# Side-chain replacements in a minibinder designed against UreD

Target, urease accessory protein UreD from Actinomycetes: MSIDVRVGEGATFIWLPEPVIAARGCDHRQETRVRLAGSARFLLREELIAGRHGERPGTLAQRVRATRGGGALYDQELRIGARHTGWDTPAVAGTAGCVGNTLVVDPGSTIGTGTAAPGTRSDVVDGSTALMGIAPDTVQISSVGRDNLAVSRSTSAALEMLGPPWSPDRDGDP

Starting binder, 72 residues: MKIKIDEDAVITVERDGNKVRIELDLDKESFYLRQIFPLDDSYSEEAKDELISFIVKWLARHVEFFRRRRRR

Folding the sequences together gives this model.
């Protein structure tokens, strides 16, 4: 499955797809390309459930490529399951849980800068979620949790640290 | 550079100028994560190193998290 997203100058696109479940026997492949204009603001929150309780996860591959003004901004790939060998290893059987990854791009902001000079933003939330300033105006939020609720809560806590418009509302959504 | 956390967990970091690739391979790609991004020109070399170090440490923590769940 391929998704192509284009966000124009001055636009804001907040994208909150439903969690993907790597259910037993699935073979899920998704590639997302995001093309941002220079003043485009963007949020993508992805959540992945690594199989059901008591099951081995199926095979999943996801890639997100983001460009801004034609230049590379971010390229992340995540793969889980037997399609990449190692299906019979203990880690596959024990990796049930949820993984979250959120990209936030806010041109003209300093959301990716830290308080220590010279510094990039590097915060840990709840011991399970990292907020990483990969550029001064760009952050990545990576989360690991026992279930989707845990990942969603800790991701929302990280988004709260960014402030408007990225702060969750009272229902936890940006 | 490869950082072998144990026999089944490897973090690879490659930097080509301002482009960085950080990769976690757990248990022969039963869980695999790769990130590629340009290090921003406005960051000092010290800040770039700190960011890379933080991401690597965060990935290493994820290995320990999965190891604890697996053993239970």
């Amino acid at each position: 499955m391929s998704i192509d997203v284009r966000v124009g100058e001055g636009a804001t696109f907040i994208w909150l797809p439903e969690p993907v479940i790597a259910a037993r026997g699935c073979d899920h492949r998704q590639e997302t390309r995001v093309r941002l204009a220079g003043s485009a603001r963007f949020l993508l929150r992805e959540e992945l459930i690594a199989g059901r309780h008591g099951e081995r996860p199926g095979t999943l591959a996801q890639r997100v490529r983001a460009t801004r003004g034609g230049g590379a901004l971010y390229d992340q790939e995540l793969r889980i399951g037997a399609r990449h060998t190692g299906w019979d290893t203990p880690a596959v059987a024990g990796t049930a849980g949820c993984v979250g990854n959120t990209l936030v791009v806010d041109p003209g902001s300093t959301i990716g800068t830290g308080t220590a000079a010279p510094g990039t933003r590097s915060d840990v939330v709840d011991g399970s979620t990292a907020l990483m300033g990969i550029a001064p105006d760009t952050v990545q939020i990576s989360s690991v949790g026992r279930d989707n609720l845990a990942v969603s809560r800790s991701t929302s806590a990280a988004l709260e640290m960014l402030g408007p418009p990225w702060s969750p509302d009272r229902d936890g959504d940006p | 550079m490869k950082i072998k956390i144990d026999e089944d967990a490897v973090i690879t970091v490659e930097r080509d100028g301002n482009k960085v690739r950080i990769e976690l391979d757990l248990d022969k790609e039963s869980f695999y994560l790769r990130q590629i991004f340009p290090l921003d020109d406005s960051y000092s070399e010290e800040a770039k190193d700190e960011l890379i170090s933080f991401i690597v440490k965060w990935l290493a923590r994820h290995v320990e998290f999965f190891r604890r769940r697996r053993r239970r």

The site centred on a UreD strand edge, Asp75 to Gly81, which paired through backbone hydrogen bonds with the binder's fourth strand. The binder's helix covered the adjoining sheet around UreD Ala130, Met132 and Val144, and its connecting loop met UreD Ala135 and Pro136.

All structures and effects on binding came from computation rather than experiment. Each candidate was built on and compared with the template, the best design at that point. Residues belong to the binder unless labelled UreD.

## Phe31→Tyr/Ser44→Ala

When Phe31→Tyr/Ser44→Ala was made, predicted binding fell sharply. Strand residue Phe31 had rested against UreD Leu78 and Ile80, while loop residue Ser44 had grazed UreD Pro118. The candidate could not be placed reliably on the target, leaving the cause unresolved.

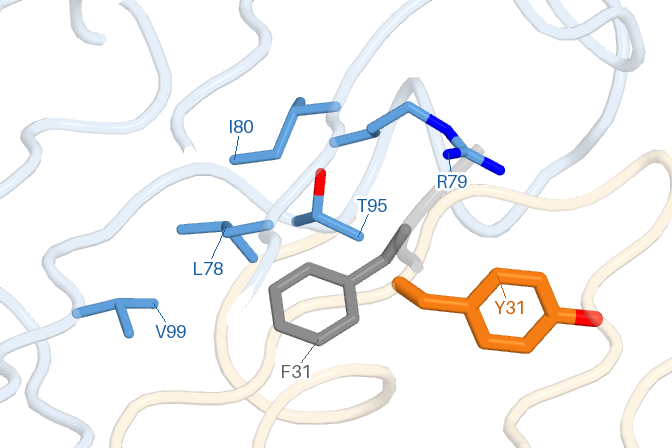
Phe31→Tyr overlaid on the template's pose near UreD Leu78, Ile80 and Val99, with the old side chain gray, the new one orange and target residues blue. Dashes in these pictures mark polar contacts in a single prediction; the description keeps to bonds found in a majority of the models.

## Glu29→Leu/Ala47→Gly

With Glu29→Leu/Ala47→Gly, modelled binding deteriorated greatly versus the template. Loop residue Glu29 had formed a salt bridge with UreD Arg79, and helical Ala47 had lain at the interface margin. No dependable binding geometry emerged. Loss of the charge pair or loosening of the helix by glycine may have contributed.

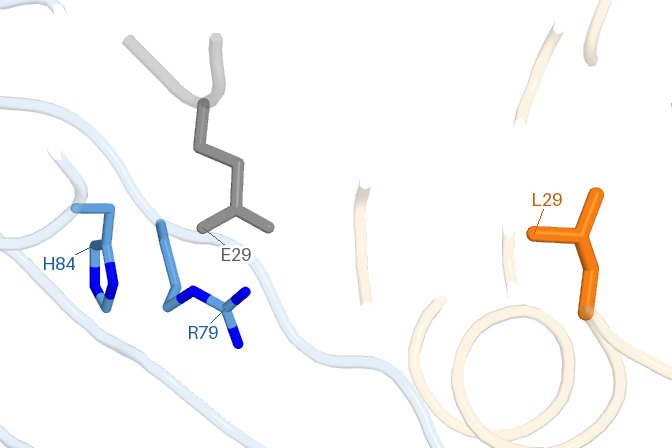
Glu29→Leu overlaid on the template's pose beside UreD Arg79 and His84.

## Trp58→Tyr/Arg61→His

The helix was changed by Trp58→Tyr/Arg61→His, with no net effect on computed binding. Tyr58 retained tryptophan's contacts with UreD Ala130 and Ser142 and hydrogen-bonded to the backbone of UreD Ser128, Ser142 and Ser143. His61 bonded to the backbone of UreD Gly127, which arginine had only brushed. The cost of desolvating these polar groups may have offset the new bonds.

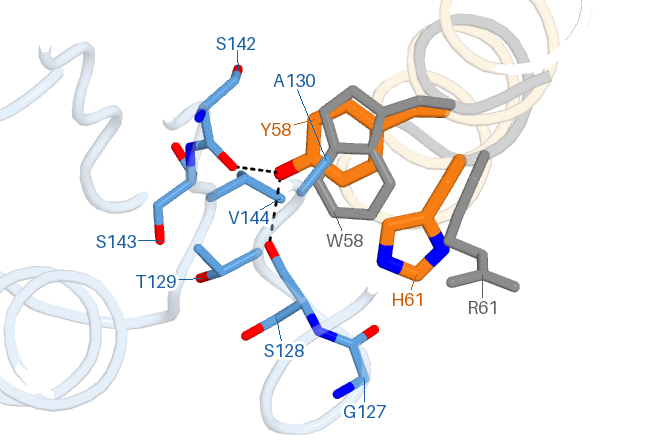
Trp58→Tyr/Arg61→His against UreD Gly127 to Ala130 and Ser142 to Val144.

## Arg34→Glu/Tyr43→Phe/Phe54→Ala

Arg34→Glu/Tyr43→Phe/Phe54→Ala made predicted binding much worse. Charge reversal on the strand removed salt bridges to UreD Asp75 and Glu77. In the loop, Phe43 lacked tyrosine's hydrogen bonds to the backbone of UreD Gly112, Gly133 and Ala135. On the helix, Ala54 reached only UreD Met132 within the patch that phenylalanine had covered. The binder also shifted, and no single replacement could be blamed.

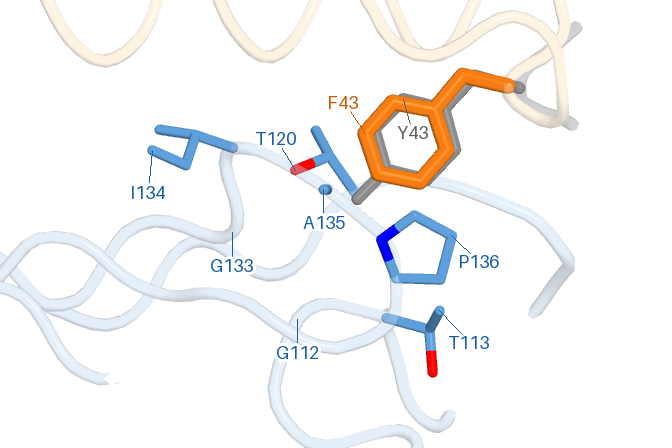
Tyr43→Phe near UreD Gly112, Thr120 and Gly133 to Pro136.

## Glu29→Asp/Asp40→Lys

When the loops received Glu29→Asp/Asp40→Lys, expected binding dropped steeply. Asp29 kept the salt bridge to UreD Arg79 and added one to UreD Arg83. Lys40 still lay against UreD Ala135 and Pro136 but brought positive charge near UreD Arg68, and Tyr43 lost its bond to UreD Gly133. These penalties plausibly outweighed the added bridge.

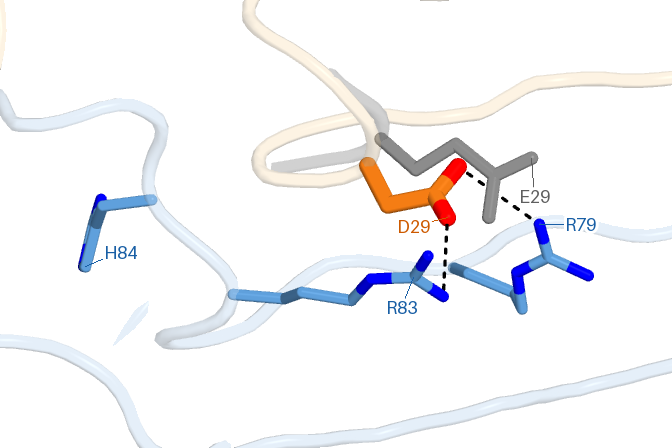
Glu29→Asp beside UreD Arg79, Arg83 and His84.

## Ser30→Gly/Arg72→Gln

With Ser30→Gly/Arg72→Gln, modelled binding improved over the template. Gly30 gave up serine's contact with UreD Val92 but preserved the backbone bond to UreD Gly81. Nearby, Asp25 and Asp27 gained salt bridges to UreD Arg83 as Glu29 released UreD Arg79. Terminal Gln72 skimmed UreD Ala93, whereas arginine had had no stable partner. Glycine may have let the acidic loop resettle, although its effect was not isolated. This candidate became the template.

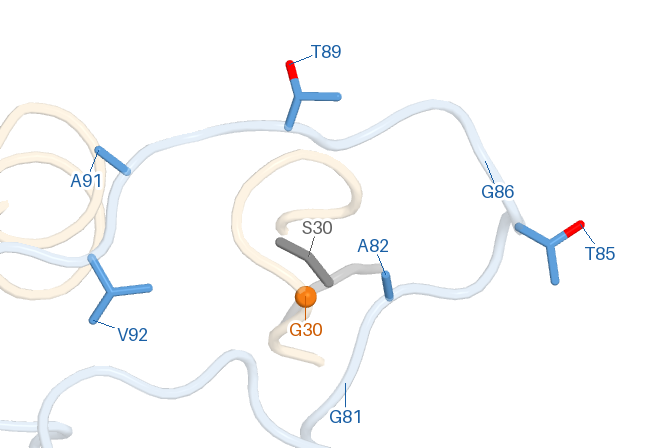
Ser30→Gly near UreD Gly81, Ala82 and Val92.

## Tyr32→Phe/Arg34→Glu/Phe66→Trp

The binder was changed by Tyr32→Phe/Arg34→Glu/Phe66→Trp, and computed binding was enhanced. On the helix, Trp66 extended phenylalanine's contact with UreD Val99 to UreD Ala50 and Gly97. On the strand, Phe32 stayed against UreD Arg79 but left UreD Glu77. Glu34 kept its backbone bond while trading arginine's salt bridges for a like-charge approach to UreD Glu77. Broader burial by the indole was a plausible, unproven source of the gain. All three replacements were carried forward.

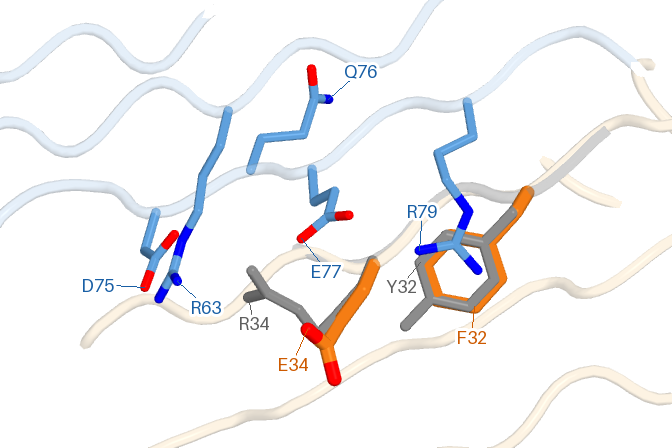
Tyr32→Phe/Arg34→Glu opposite UreD Arg63, Asp75, Glu77 and Arg79.

## Gln35→Asn/Ile36→Asp/Ile55→Phe

Gln35→Asn/Ile36→Asp/Ile55→Phe made predicted binding far weaker. Gln35 had hydrogen-bonded to UreD Gln76 and Gln140, Ile36 had paired with the backbone of UreD Asp75, and helical Ile55 had just reached UreD Met132. The candidate's placement was too uncertain to interpret. A shortened amide, or an aspartate poorly suited to a strand facing an acidic partner, might have disrupted pairing.

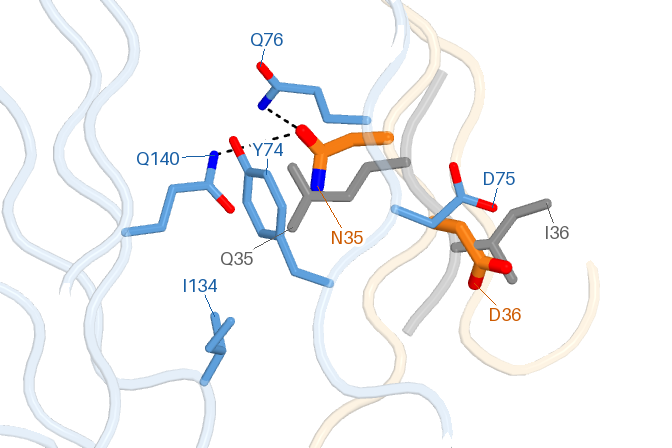
Gln35→Asn/Ile36→Asp with UreD Tyr74, Asp75, Gln76 and Gln140.

## Gly30→Asn/Phe65→Tyr

When Gly30→Asn/Phe65→Tyr was introduced, expected binding went down. Asn30 maintained the backbone bond and added contact with UreD Gly81 and Ala82. On the helix, Tyr65 hydrogen-bonded to the backbone of UreD Gly145 but lost phenylalanine's contact with UreD Arg146. Reduced backbone freedom or a partly buried hydroxyl could have been responsible.

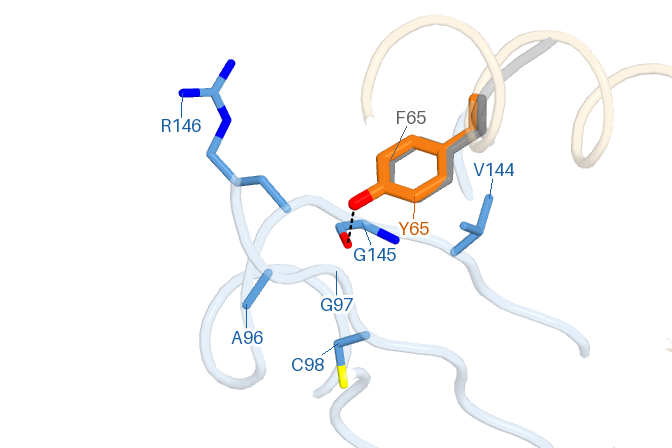
Phe65→Tyr near UreD Gly97 and Val144 to Arg146.

## Phe31→Tyr/Phe37→Leu/Ala47→Gln

With Phe31→Tyr/Phe37→Leu/Ala47→Gln, modelled binding held about steady. Tyr31, like phenylalanine, lay against UreD Leu78 and Val99. At two previously marginal positions, Leu37 reached UreD Ile134 and Gln47 bonded to the backbone of UreD Pro118. Gln35, however, disengaged from UreD Tyr74 and Gln76, perhaps cancelling those gains.

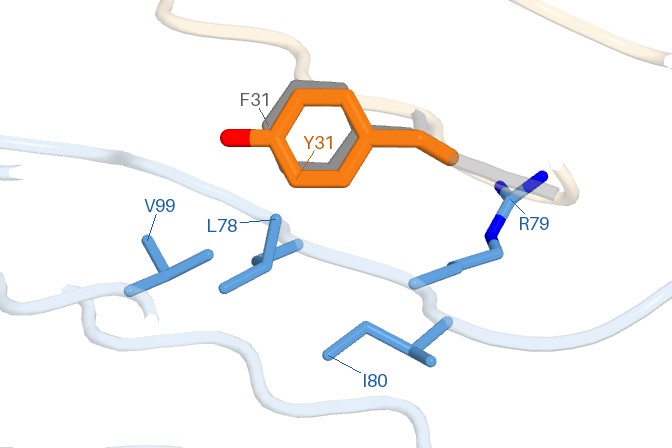
Phe31→Tyr beside UreD Leu78, Ile80 and Val99.

## Ile55→Phe/Trp58→Met

The helix was altered by Ile55→Phe/Trp58→Met, and essentially no change in computed binding followed. Phe55 engaged UreD Met132 more fully than isoleucine had. Met58 lost tryptophan's hydrogen bond to UreD Ser142 and its reach to UreD Ser128 and Thr129, but covered UreD Ala130, Met132 and Ser142. This surface appeared to accept several bulky side chains.

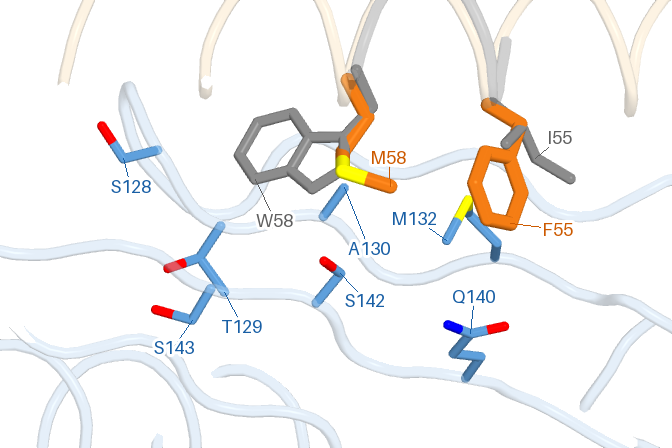
Ile55→Phe/Trp58→Met over UreD Ala130, Met132 and Ser142.

## Phe31→Tyr/Gln35→Asn/Arg69→Leu

Phe31→Tyr/Gln35→Asn/Arg69→Leu left predicted binding much the same. Tyr31 added contact with UreD Ile80, whereas Asn35 lost glutamine's hydrogen bonds. Near the helix end, Leu69 remained against UreD Ala96 and Gly97 without arginine's bond to the UreD Thr95 backbone. Extra nonpolar contact may have compensated. The result suggested that neither Tyr31 nor Asn35 alone explained the earlier large losses.

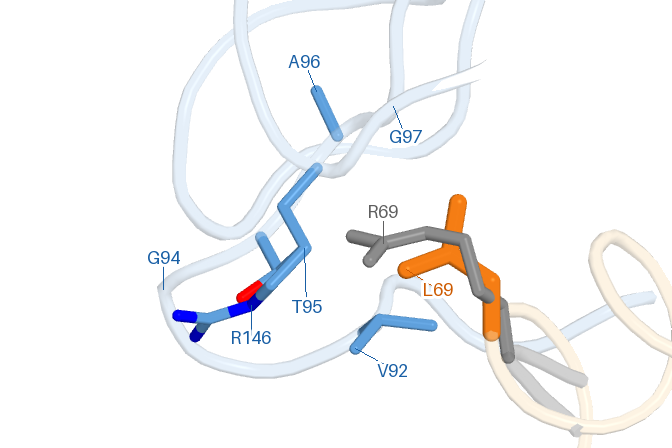
Arg69→Leu near UreD Thr95, Ala96 and Gly97.

## Phe37→Tyr/Phe65→Tyr

When Phe37→Tyr/Phe65→Tyr was made, expected binding declined severely. Strand position 37, formerly peripheral, now touched UreD Ile134 and hydrogen-bonded to UreD Gln140. Tyr65 retained only UreD Val144, losing UreD Gly97, Gly145 and Arg146, and Arg69 lost its bond to UreD Thr95. Both candidates carrying Tyr65 had thus fared poorly, implicating the hydroxyl without isolating it.

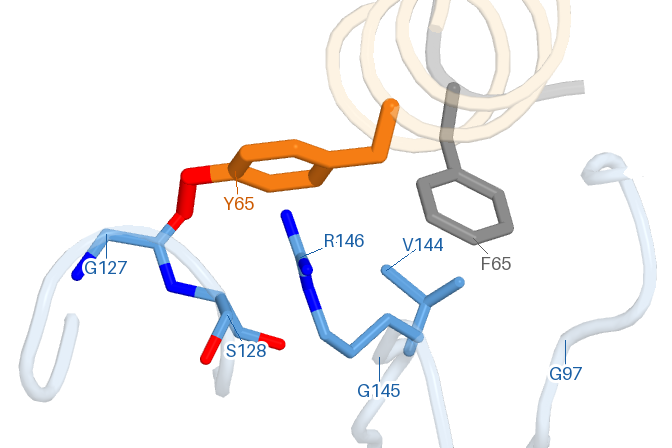
Phe65→Tyr with UreD Gly97, Val144, Gly145 and Arg146.

## Asp27→Glu/Arg69→Lys

With Asp27→Glu/Arg69→Lys, modelled binding stayed roughly level with the template. Although both charges were conserved, the loop's salt bridge from position 27 to UreD Arg83 disappeared, as did the bond from position 69 to UreD Thr95. Lys69 still lay along UreD Ala96 and Gly97. The lost polar links probably contributed little.

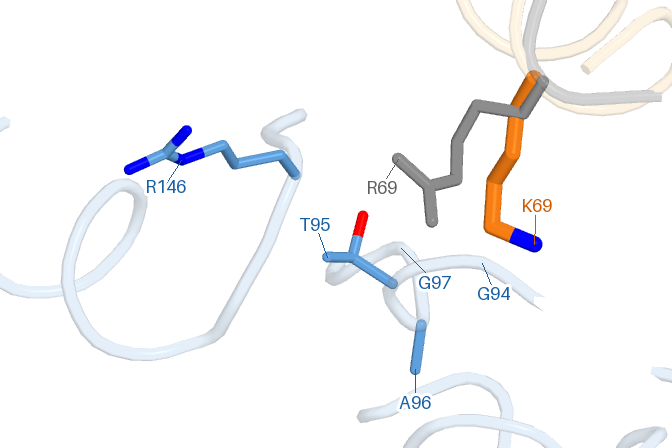
Arg69→Lys alongside UreD Gly94 to Gly97.

## Asp27→Gly/Leu33→Met

The binder was changed by Asp27→Gly/Leu33→Met, and computed binding was impaired. Gly27 lost the bridge to UreD Arg83 and found no lasting contact. On the strand, Met33 kept leucine's contact with UreD Leu78 and added UreD Gln76, while Trp66 drew away from UreD Gly97. Because Glu27 had shed the same bridge without evident cost, lost charge, loop flexibility or the methionine seemed likelier causes.

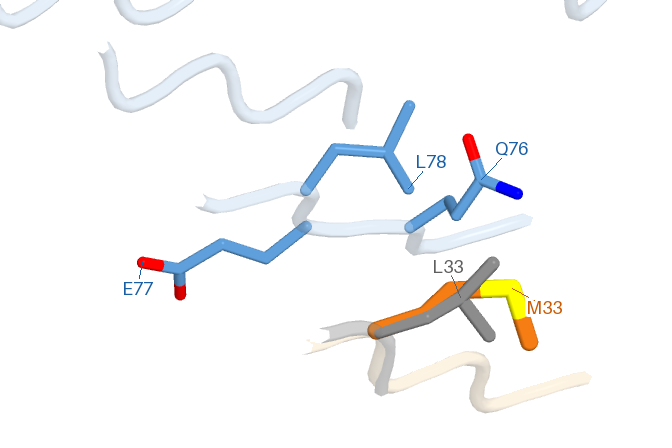
Leu33→Met opposite UreD Gln76, Glu77 and Leu78.

## Resulting design and preferences of the site

The best design carried Ser30→Gly/Tyr32→Phe/Arg34→Glu/Phe66→Trp/Arg72→Gln. Its interface was modelled with confidence, and it was predicted to bind better than the starting design.

Final binder: MKIKIDEDAVITVERDGNKVRIELDLDKEGFFLEQIFPLDDSYSEEAKDELISFIVKWLARHVEFWRRRRRQ

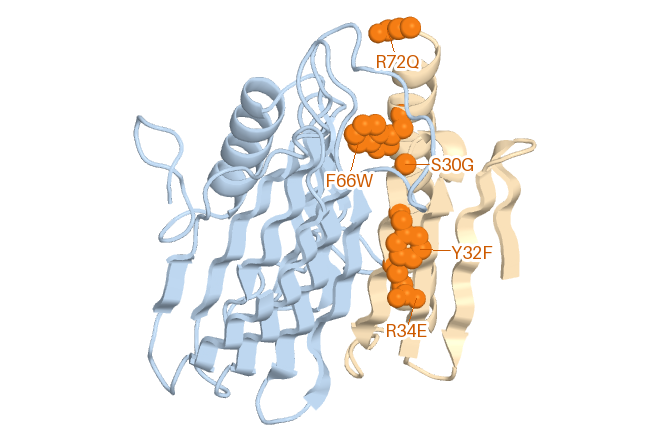
The final complex, with UreD pale blue, the binder pale orange and side chains differing from the start as orange spheres.

The predictions favored a strand paired with UreD through the backbone at positions 30, 32, 34 and 36, with an aromatic residue at 31 and leucine at 33 against UreD Leu78. Side-chain salt bridges at 34 were dispensable. Glycine at 30, acidic residues at 25 and 27 facing UreD Arg83, and Tyr43 bonded to the target backbone accompanied the best results. On the helix, the predictions favored bulky, largely nonpolar coverage from Phe54, Phe65 and Trp66, with tryptophan, tyrosine or methionine tolerated at 58.

The replacements to avoid, each inferred from combinations, were tyrosine at 65, lysine at 40, aspartate at 36, alanine at 54 and glycine at 27 or 47. Additional hydrogen bonds were not a reliable route to stronger predicted binding.